# Nanobody mutations at a helix-and-loop site on Colicin-D

An asparagine in a loop of Colicin-D from Serratia rubidaea offered its backbone as a hydrogen-bonding partner, next to a largely nonpolar patch on the protein's helices. A nanobody modelled at this site was mutated stepwise, and each mutant was compared with the parent sequence, meaning the best design up to that point. All structures and changes in binding came from computation, and none was checked by experiment.

Target sequence: MSNERNGGDQPGNELGWYAYPGDSQNAERELGKRLDKKFKHAAEFGIADTQKNHAALIKFRDAVTAHLTDRDTIKWGTYLPIKDSTVFFNTKTKNVVVLSGDNHFVSGWRLQEGTQQYKKCIEQGILG

Starting nanobody: QVQLVESGGGLVQAGGSLRLSCAASGRTISPGTMAWFRQAPGKEREFVAAVTGRGSTYYADSVKGRFTISRDNAKNTVFLQMNSLKPEDTAVYYCAAQVFVLPVRSPEDYHYWGQGTQVTVSS

Here is the predicted structure of the unmutated complex.
């Protein structure tokens, strides 16, 4: 039973905290919204599609899954905008995927070596 | 790579109870949702129950009120208490885990699977 109609609020820095993994359709809808919002990063995960449609979002979802199950991905760091978040860093691709404390997908992108973001993440476990 | 190991299956008379356990081991990525699916001979694998990392639970209509899913967050172990068992519950029961939140009822959305444990309910 879904009770989120009045609980829906600001999507920004609290998105992962208020997302309910309700029935299957609620979870799929929320993930789809996040993948859609973050599709600008899909190319960094090897997605060649330039048009954002359902098929491309499925490819992006599958790329997130591949990242999280890859043996070179390590749990390392926290993403500052999301309290209790976890960064999953792949030592080969240099990609990160961020999950909320409830394991909802937040975002993912490739860290650019030589940037302050990269150095801070690698050296201090702080992304953001 | 996460390994899931089920235990607790067996033969039981209709009306009886069994408790299944599934322990996750391997990499330290905590699984999000853990679930039980079952498959009877000649049928597709079907959803039984799921529990999220925060403890929200979901059940197939056919088991609601008879089965209870729970988890031990410290040990990454999920349990399925099966009461009032019926012959129709006879199946291989599989434990499954997601690495991030996805719809809970579709087997395609689970990333790690156990080898299954047989439950046989005699009339």
């Amino acid at each position: 039973m879904s009770n989120e109609r009045n609980g829906g609020d600001q999507p920004g820095n609290e998105l992962g905290w208020y997302a309910y993994p309700g029935d299957s359709q609620n979870a799929e809808r929320e993930l789809g919204k996040r993948l859609d919002k973050k599709f600008k990063h899909a190319a960094e995960f090897g997605i060649a599609d330039t048009q954002k449609n359902h098929a491309a979002l499925i490819k992006f979802r599958d790329a997130v899954t591949a990242h999280l199950t890859d043996r070179d991905t390590i749990k390392w760091g926290t993403y500052l905008p999301i309290k209790d978040s976890t960064v999953f860093f792949n030592t080969k691709t240099k990609n990160v995927v961020v999950l909320s404390g409830d394991n909802h997908f937040v975002s993912g992108w490739r860290l650019q070596e030589g940037t302050q973001q990269y150095k801070k993440c690698i050296e201090q476990g702080i992304l953001g | 790579q996460v390994q899931l190991v089920e235990s607790g299956g067996g033969l039981v008379q209709a009306g009886g109870s069994l408790r299944l356990s599934c322990a996750a081991s391997g990499r330290t990525i905590s699984p999000g949702t853990m679930a039980w699916f079952r498959q009877a001979p000649g049928k597709e694998r079907e959803f039984v129950a799921a529990v999220t990392g925060r403890g929200s639970t979901y059940y197939a209509d056919s088991v609601k009120g008879r089965f209870t899913i729970s988890r031990d967050n410290a040990k990454n172990t999920v349990f399925l208490q099966m009461n009032s068992l019926k012959p129709e519950d006879t199946a291989v029961y599989y434990c499954a885990a997601q690495v991030f939140v996805l719809p809970v009822r579709s087997p395609e959305d689970y990333h790690y699977w156990g080898q299954g444990t047989q439950v046989t309910v005699s009339s």

Residues are numbered sequentially along each chain, without an antibody numbering scheme. All mutations were in the binder.

## Asparagine in place of Phe100

Phe100, in CDR3, lay against target Leu31, Val64, Thr65, Leu68 and Leu99. With asparagine there, predicted binding was weaker, and the starting design remained the parent sequence. The mutant could not be placed reliably on the target, probably because a small polar amide cannot cover a hydrophobic patch as a phenyl ring does.

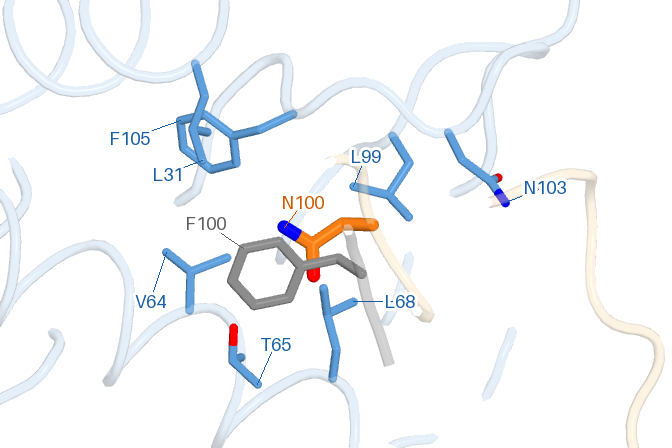
Asparagine (orange) in place of Phe100 (gray), with target residues in blue, including Leu31, Val64, Leu68 and Leu99. Throughout, dashed lines are the polar contacts of just the one model drawn; the text goes by what most predictions agree on, which may be fewer bonds.

## Alanine, phenylalanine, tyrosine and glutamine in place of Pro31, Gly32, Phe100 and His111

Pro31 and Gly32 of CDR1 grazed target Asn103, while in CDR3 Phe100 covered the hydrophobic patch and His111 met target Thr65. Predicted binding weakened, and the mutations were dropped. No dependable pose emerged. Burying tyrosine's hydroxyl or crowding position 32 might have been responsible.

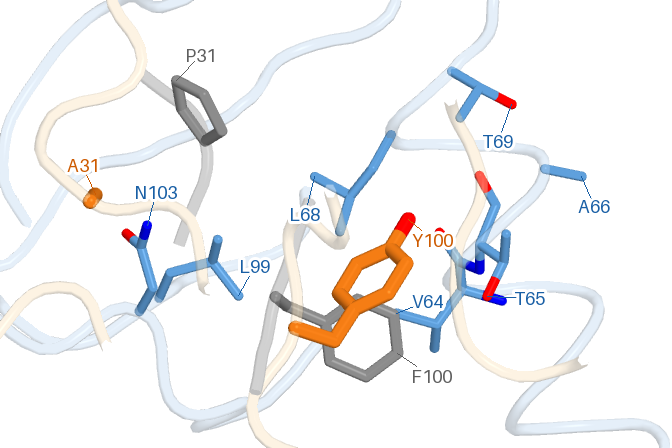
Tyrosine and alanine in place of Phe100 and Pro31, overlaid on the earlier pose near target Thr65, Leu68 and Asn103.

## Arginine in place of Pro103

The binder's Pro103, in CDR3, rested on target Ser24 and Glu28. Arginine made predicted binding far stronger, and this mutant became the parent sequence. The binder shifted, putting arginine against Glu28 but also near the like-charged target Arg61. Attraction to the glutamate or release of proline's backbone constraint may have helped, although no salt bridge appeared and the contacts did not explain so large a gain.

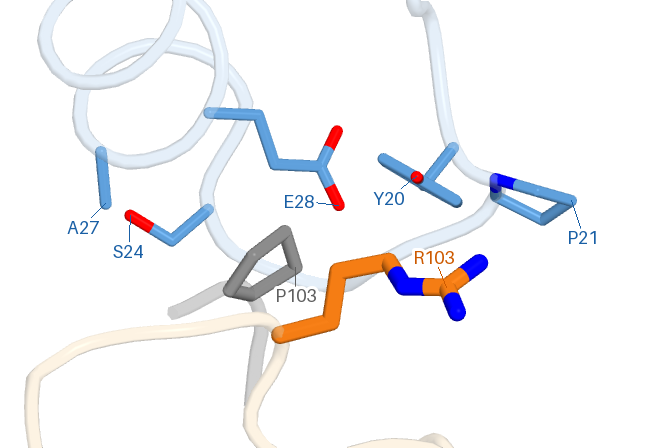
Arginine in place of Pro103, beside target Ser24, Ala27 and Glu28.

## Tyrosine and isoleucine in place of Arg103 and Val104

Arg103 leaned on target Glu28, whereas its CDR3 neighbour Val104 had no lasting partner. The double mutant showed weaker predicted binding and was discarded. In an altered pose, tyrosine hydrogen-bonded to the backbone of target Tyr20 and touched Tyr20, Ser24, Gln25 and Glu28, while isoleucine reached Ser24. The broader contact perhaps failed to compensate for the lost positive charge.

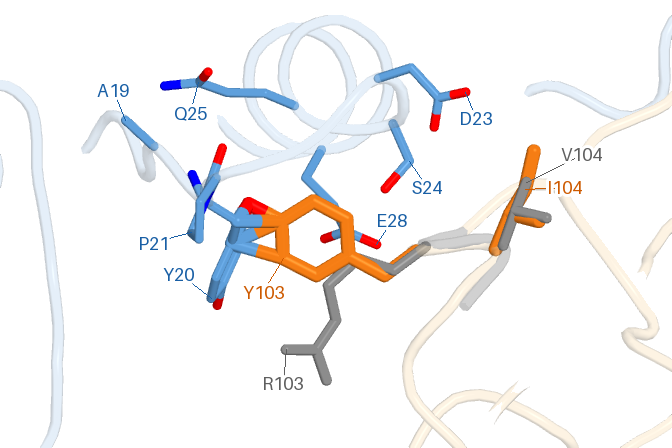
Tyrosine and isoleucine in place of Arg103 and Val104, with target Tyr20, Ser24, Gln25 and Glu28.

## Valine, methionine, proline and glutamate in place of Pro31, Leu102, Arg103 and Arg105

Pro31 brushed target Asn103. In CDR3, Leu102 and Arg103 met target Arg61 and Glu28, respectively, and Arg105 was unengaged. Predicted binding was weaker, so the parent sequence stood. The binder moved, but the first three positions kept those partners, Glu105 skimmed target Pro21 and Gly22, and binder Ser30 gained target Phe88. Reversing the earlier arginine mutation was the likeliest cost.

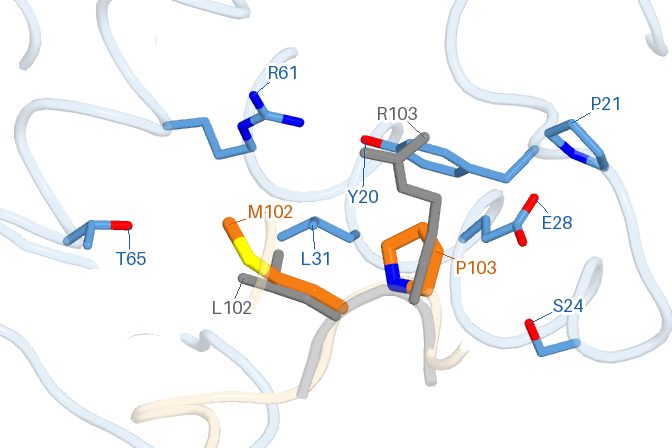
Proline and methionine in place of Arg103 and Leu102, near target Glu28 and Arg61.

## Aspartate and isoleucine in place of Ile29 and Ser30

In CDR1, Ile29 lightly touched target Leu68, and Ser30 had marginal contact with target Lys75, Thr86, Phe88 and Asn103. Predicted binding was essentially unchanged, and the pair was not adopted. As the pose adjusted, aspartate settled against Lys75 and isoleucine found no steady partner. Binder Pro31 gained target Leu99 and Asn103, and binder Arg54 hydrogen-bonded to the backbone of target Gly101. Gains and losses may have cancelled.

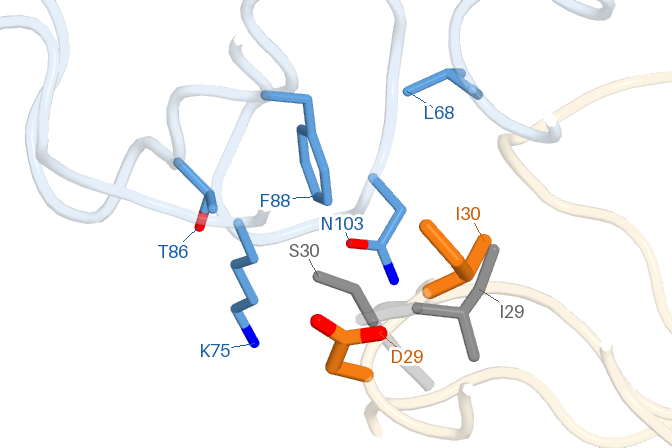
Aspartate and isoleucine in place of Ile29 and Ser30, with target Leu68, Lys75 and Phe88.

## Leucine and proline in place of Tyr58 and Arg103

Tyr58 of CDR2 made no persistent contact in the parent sequence, while Arg103 adjoined target Glu28. This mutant was rejected with far weaker predicted binding. In the shifted complex, leucine was unengaged and proline still touched Glu28. The loss mirrored the earlier gain from arginine, implicating position 103 without excluding an effect of leucine.

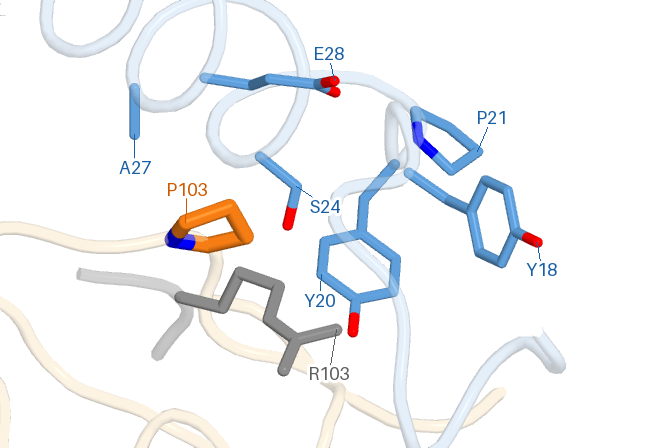
Proline in place of Arg103, beside target Tyr20, Ser24 and Glu28.

## Tyrosine, lysine, histidine and glutamine in place of Phe100, Val104, Arg105 and His111

Phe100 occupied the hydrophobic patch, here including target Phe105, and His111 touched target Thr65. Binder Val104 and Arg105 lacked stable contacts. Predicted binding became far weaker, and nothing was carried forward. The pose was uncertain, but tyrosine at 100 and glutamine at 111 had also appeared together in an earlier mutant with weaker predicted binding, suggesting that at least one was poorly tolerated.

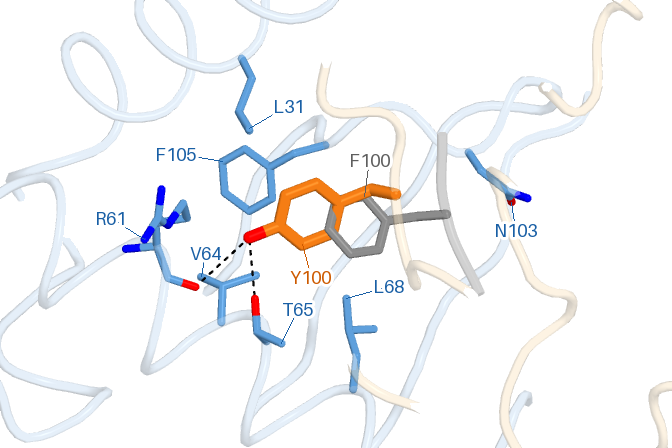
Tyrosine in place of Phe100, among target Leu31, Val64, Leu68 and Phe105.

## Valine, threonine, glycine and threonine in place of Ile29, Ser30, Arg103 and Arg105

Ile29 and Ser30 only skirted the target, Arg103 lay on target Glu28, and Arg105 had no regular partner. Weaker predicted binding left the parent sequence in place. After repositioning, the Thr30 backbone hydrogen-bonded to target Asn103, Val29 was unengaged, and Gly103 and Thr105 made only glancing contacts around target Ser24. Target Thr69 gained a backbone hydrogen bond from binder Gln1 but lost binder Tyr112. Removing Arg103 plausibly outweighed the new bonds.

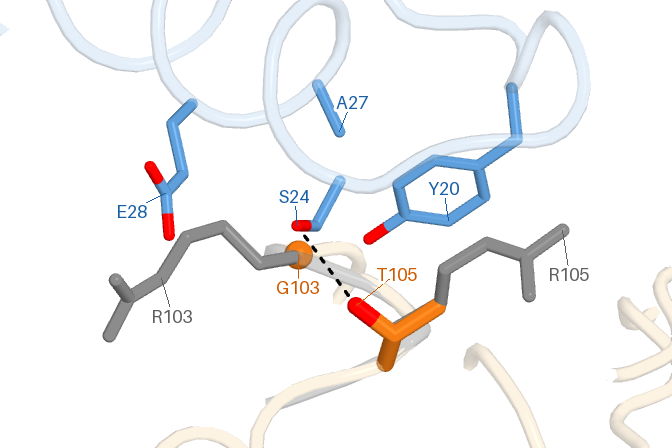
Glycine and threonine in place of Arg103 and Arg105 near target Ser24 and Glu28, with the old binder overlaid on the new pose.

## Isoleucine, tyrosine, aspartate and threonine in place of Ser30, Val99, Arg103 and Arg105

Val99 of CDR3 sat against target Leu68 and Thr69, its backbone hydrogen-bonded to target Asn103. Arg103 met target Glu28, while Ser30 and Arg105 made little or no contact. Predicted binding was far weaker, and the mutant was set aside. No credible complex was obtained. Aspartate may have been repelled by Glu28, and tyrosine may have been too large for valine's space.

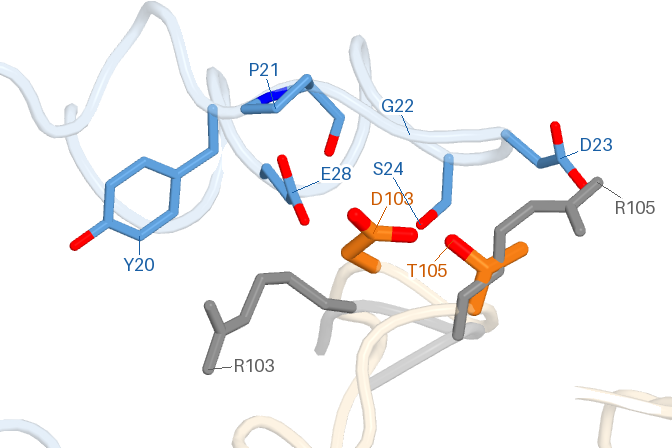
Aspartate and threonine in place of Arg103 and Arg105, near target Asp23, Ser24 and Glu28.

## Alanine in place of Gly32

Gly32 scarcely reached target Asn103. Alanine left predicted binding about the same, and the parent sequence was retained. In a shifted pose, alanine rested on Asn103 and binder Arg54 hydrogen-bonded to the backbone of target Gly101. There appeared to be room for a methyl group, but little benefit from it alone.

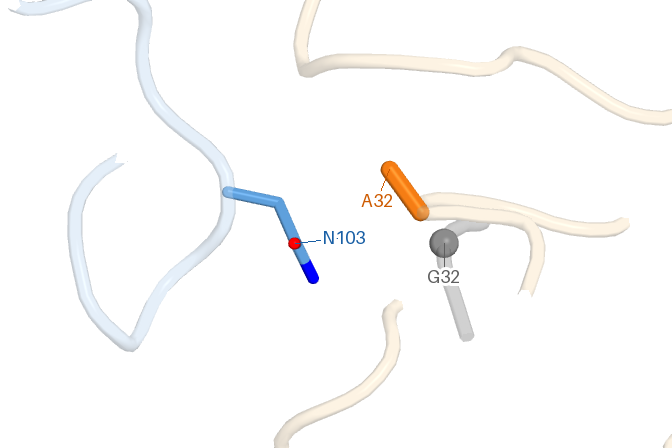
Alanine in place of Gly32, next to target Asn103.

## Lysine and glutamine in place of Tyr58 and Phe100

Tyr58 had no lasting partner, whereas Phe100 lay across target Leu31, Val64, Thr65, Leu68, Leu99 and Phe105. The pair made predicted binding far weaker, and the parent sequence was unchanged. The mutant's position on the target remained uncertain. Like asparagine before it, glutamine was probably too polar to replace the ring on this patch, though lysine may have contributed.

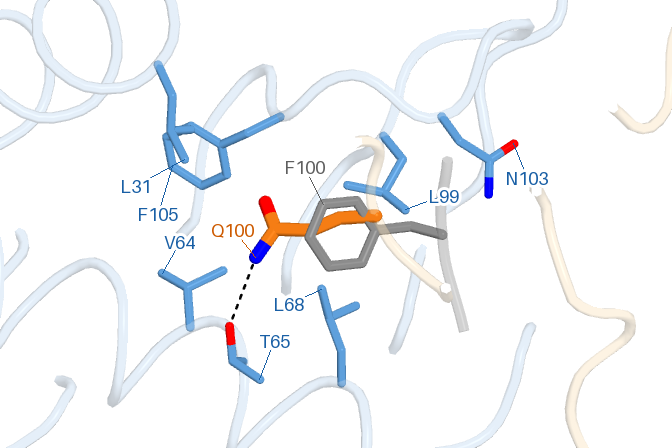
Glutamine in place of Phe100, among target Leu31, Val64, Leu68, Leu99 and Phe105.

## Aspartate, alanine, lysine and serine in place of Ile29, Gly32, Gly53 and Glu108

Ile29 and Gly32 grazed target Leu68 and Asn103, respectively. Neither Gly53 in CDR2 nor Glu108 in CDR3 held a steady contact. Together, the mutations gave stronger predicted binding, and all entered the parent sequence.

The binder moved, and Lys53 hydrogen-bonded to target Asn103 and the Gly101 backbone. Asp29 lay against target Lys75 and Phe88, Ala32 met Asn103, and Ser108 remained unengaged. The binder's Ser30 backbone also bonded to Asn103, while Val99 lost target Thr69. Because Asp29 and Ala32 had each appeared in a neutral mutant, lysine's reach into the target loop was a plausible explanation, although no mutant isolated it.

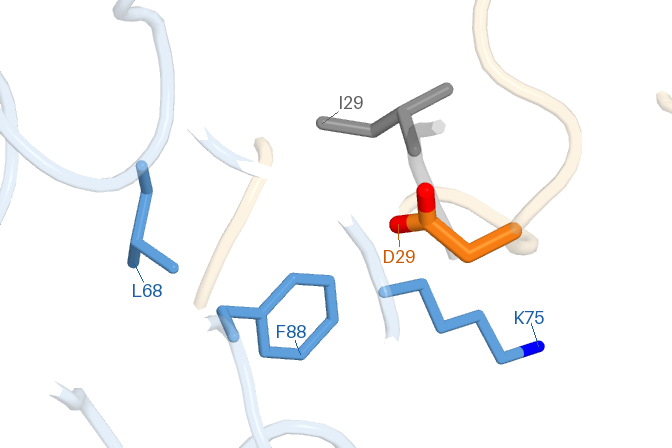
Aspartate in place of Ile29, with target Leu68, Lys75 and Phe88.

## Lysine and threonine in place of Arg54 and Tyr112

Arg54 of CDR2 formed a salt bridge with target Asp102, and Tyr112 of CDR3 covered target Thr69. Predicted binding was weaker, and neither mutation was kept. Lysine preserved the salt bridge, whereas threonine made no steady contact. Losing the aromatic packing seemed the simpler explanation, though lysine could also have been an imperfect substitute.

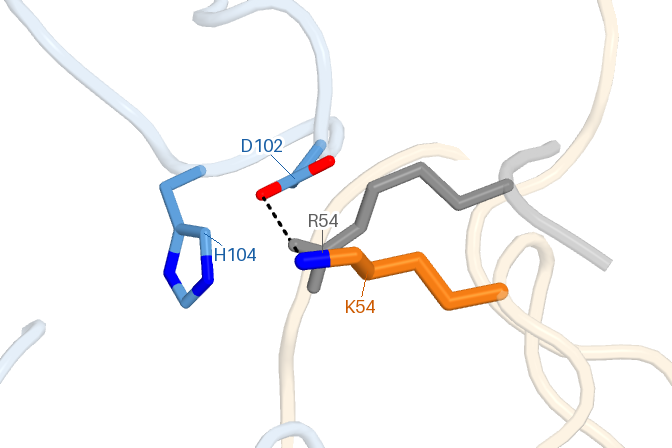
Lysine in place of Arg54, with target Asp102 and His104.

## Asparagine, serine, isoleucine and proline in place of Ser30, Ala32, Val104 and Arg105

Ser30 and Ala32 both engaged target Asn103, Val104 brushed target Asp23, and Arg105 had no stable partner. The mutant had weaker predicted binding and was dropped. In the new pose, Ser32 still met Asn103, Ile104 skimmed target Leu15 and Trp17, Pro105 rested on Leu15, and binder Val99 regained target Thr69. However, binder positions 30 and 99 lost their hydrogen bonds to Asn103, Lys53 lost target Gly101, and Asp29 left target Phe88. A loosened hold on the target loop probably contributed.

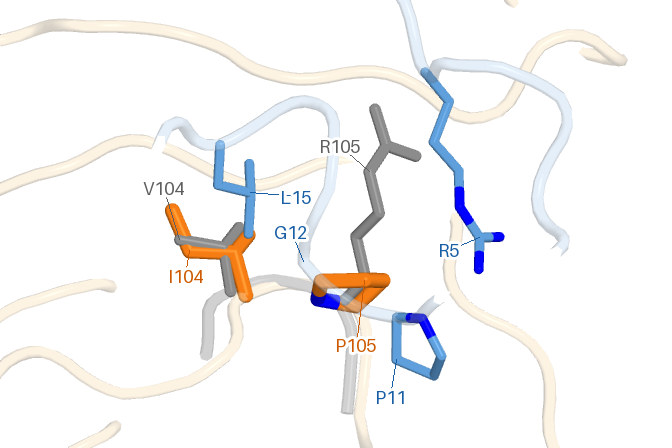
Proline and isoleucine in place of Arg105 and Val104 near target Pro11 and Leu15, with the old binder overlaid on the new pose.

## Arginine in place of Ser30, and asparagine in place of Val101, Arg103 and Tyr112

The backbones of Ser30 and CDR3's Val101 hydrogen-bonded to target Asn103, and Val101 also lay against Asn103 and His104. Binder Arg103 and Tyr112 touched target Glu28 and Thr69. Far weaker predicted binding ruled this mutant out. Its pose could not be established, perhaps because several separate parts of the interface were disturbed at once.

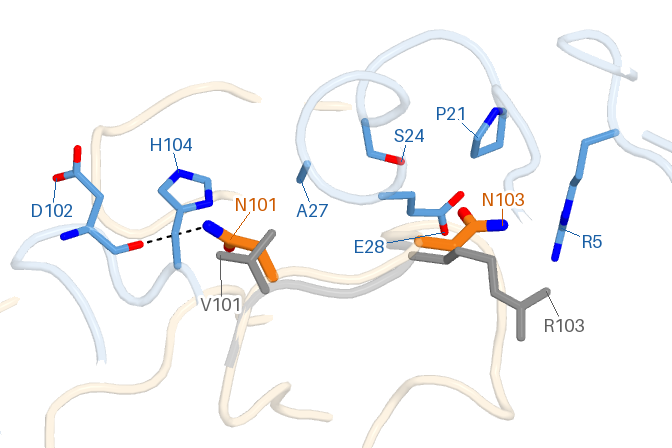
Asparagine in place of both Val101 and Arg103, near target Glu28, Asp102 and His104.

## Isoleucine and alanine in place of Ser30 and Thr33

Ser30 bonded to target Asn103 through its backbone, while Thr33, also in CDR1, had no consistent contact. Predicted binding was stronger, and both mutations were kept. Isoleucine preserved the backbone bond and alanine remained unengaged, so the contacts did not explain the improvement.

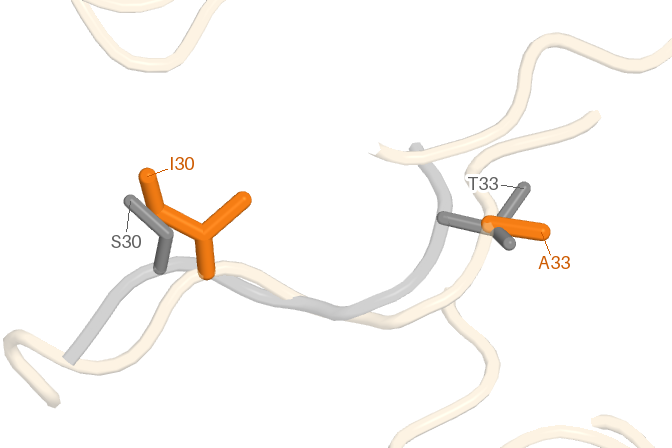
Isoleucine and alanine in place of Ser30 and Thr33, with no target residue close enough to be drawn.

## The resulting design and the preferences of the site

This last mutant was the best design overall, with a confidently modelled interface and far stronger predicted binding than the starting nanobody. It carried Asp29, Ile30, Ala32, Ala33, Lys53, Arg103 and Ser108.

Final sequence: QVQLVESGGGLVQAGGSLRLSCAASGRTDIPAAMAWFRQAPGKEREFVAAVTKRGSTYYADSVKGRFTISRDNAKNTVFLQMNSLKPEDTAVYYCAAQVFVLRVRSPSDYHYWGQGTQVTVSS

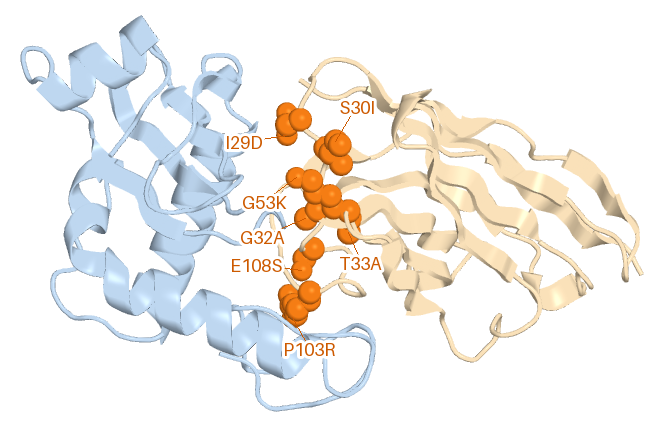
The final complex, with the target pale blue, the binder pale orange and side chains differing from the start as orange spheres.

The predictions favored a nonpolar CDR3 core, with Phe100 on target Leu31, Val64, Thr65, Leu68 and Leu99, flanked by valines whose backbones bonded to target Asn103. They also favored basic CDR2 residues at the target loop, Lys53 reaching Gly101 and Asn103 and Arg54 pairing with Asp102, and rings at binder positions 111 and 112 over target Thr65 and Thr69. Arginine at binder position 103 gave the clearest single predicted gain, although in the final model it remained near target Arg61 without steady packing on Glu28. In CDR1, a small residue suited position 32, and Ile30 with Ala33 was favored as a pair.

The predictions disfavored polar replacements for Phe100 and every combination that removed Arg103 or Tyr112. Added contacts around target Tyr20, Ser24 or Leu15 did not improve predicted binding in the mutants that made them.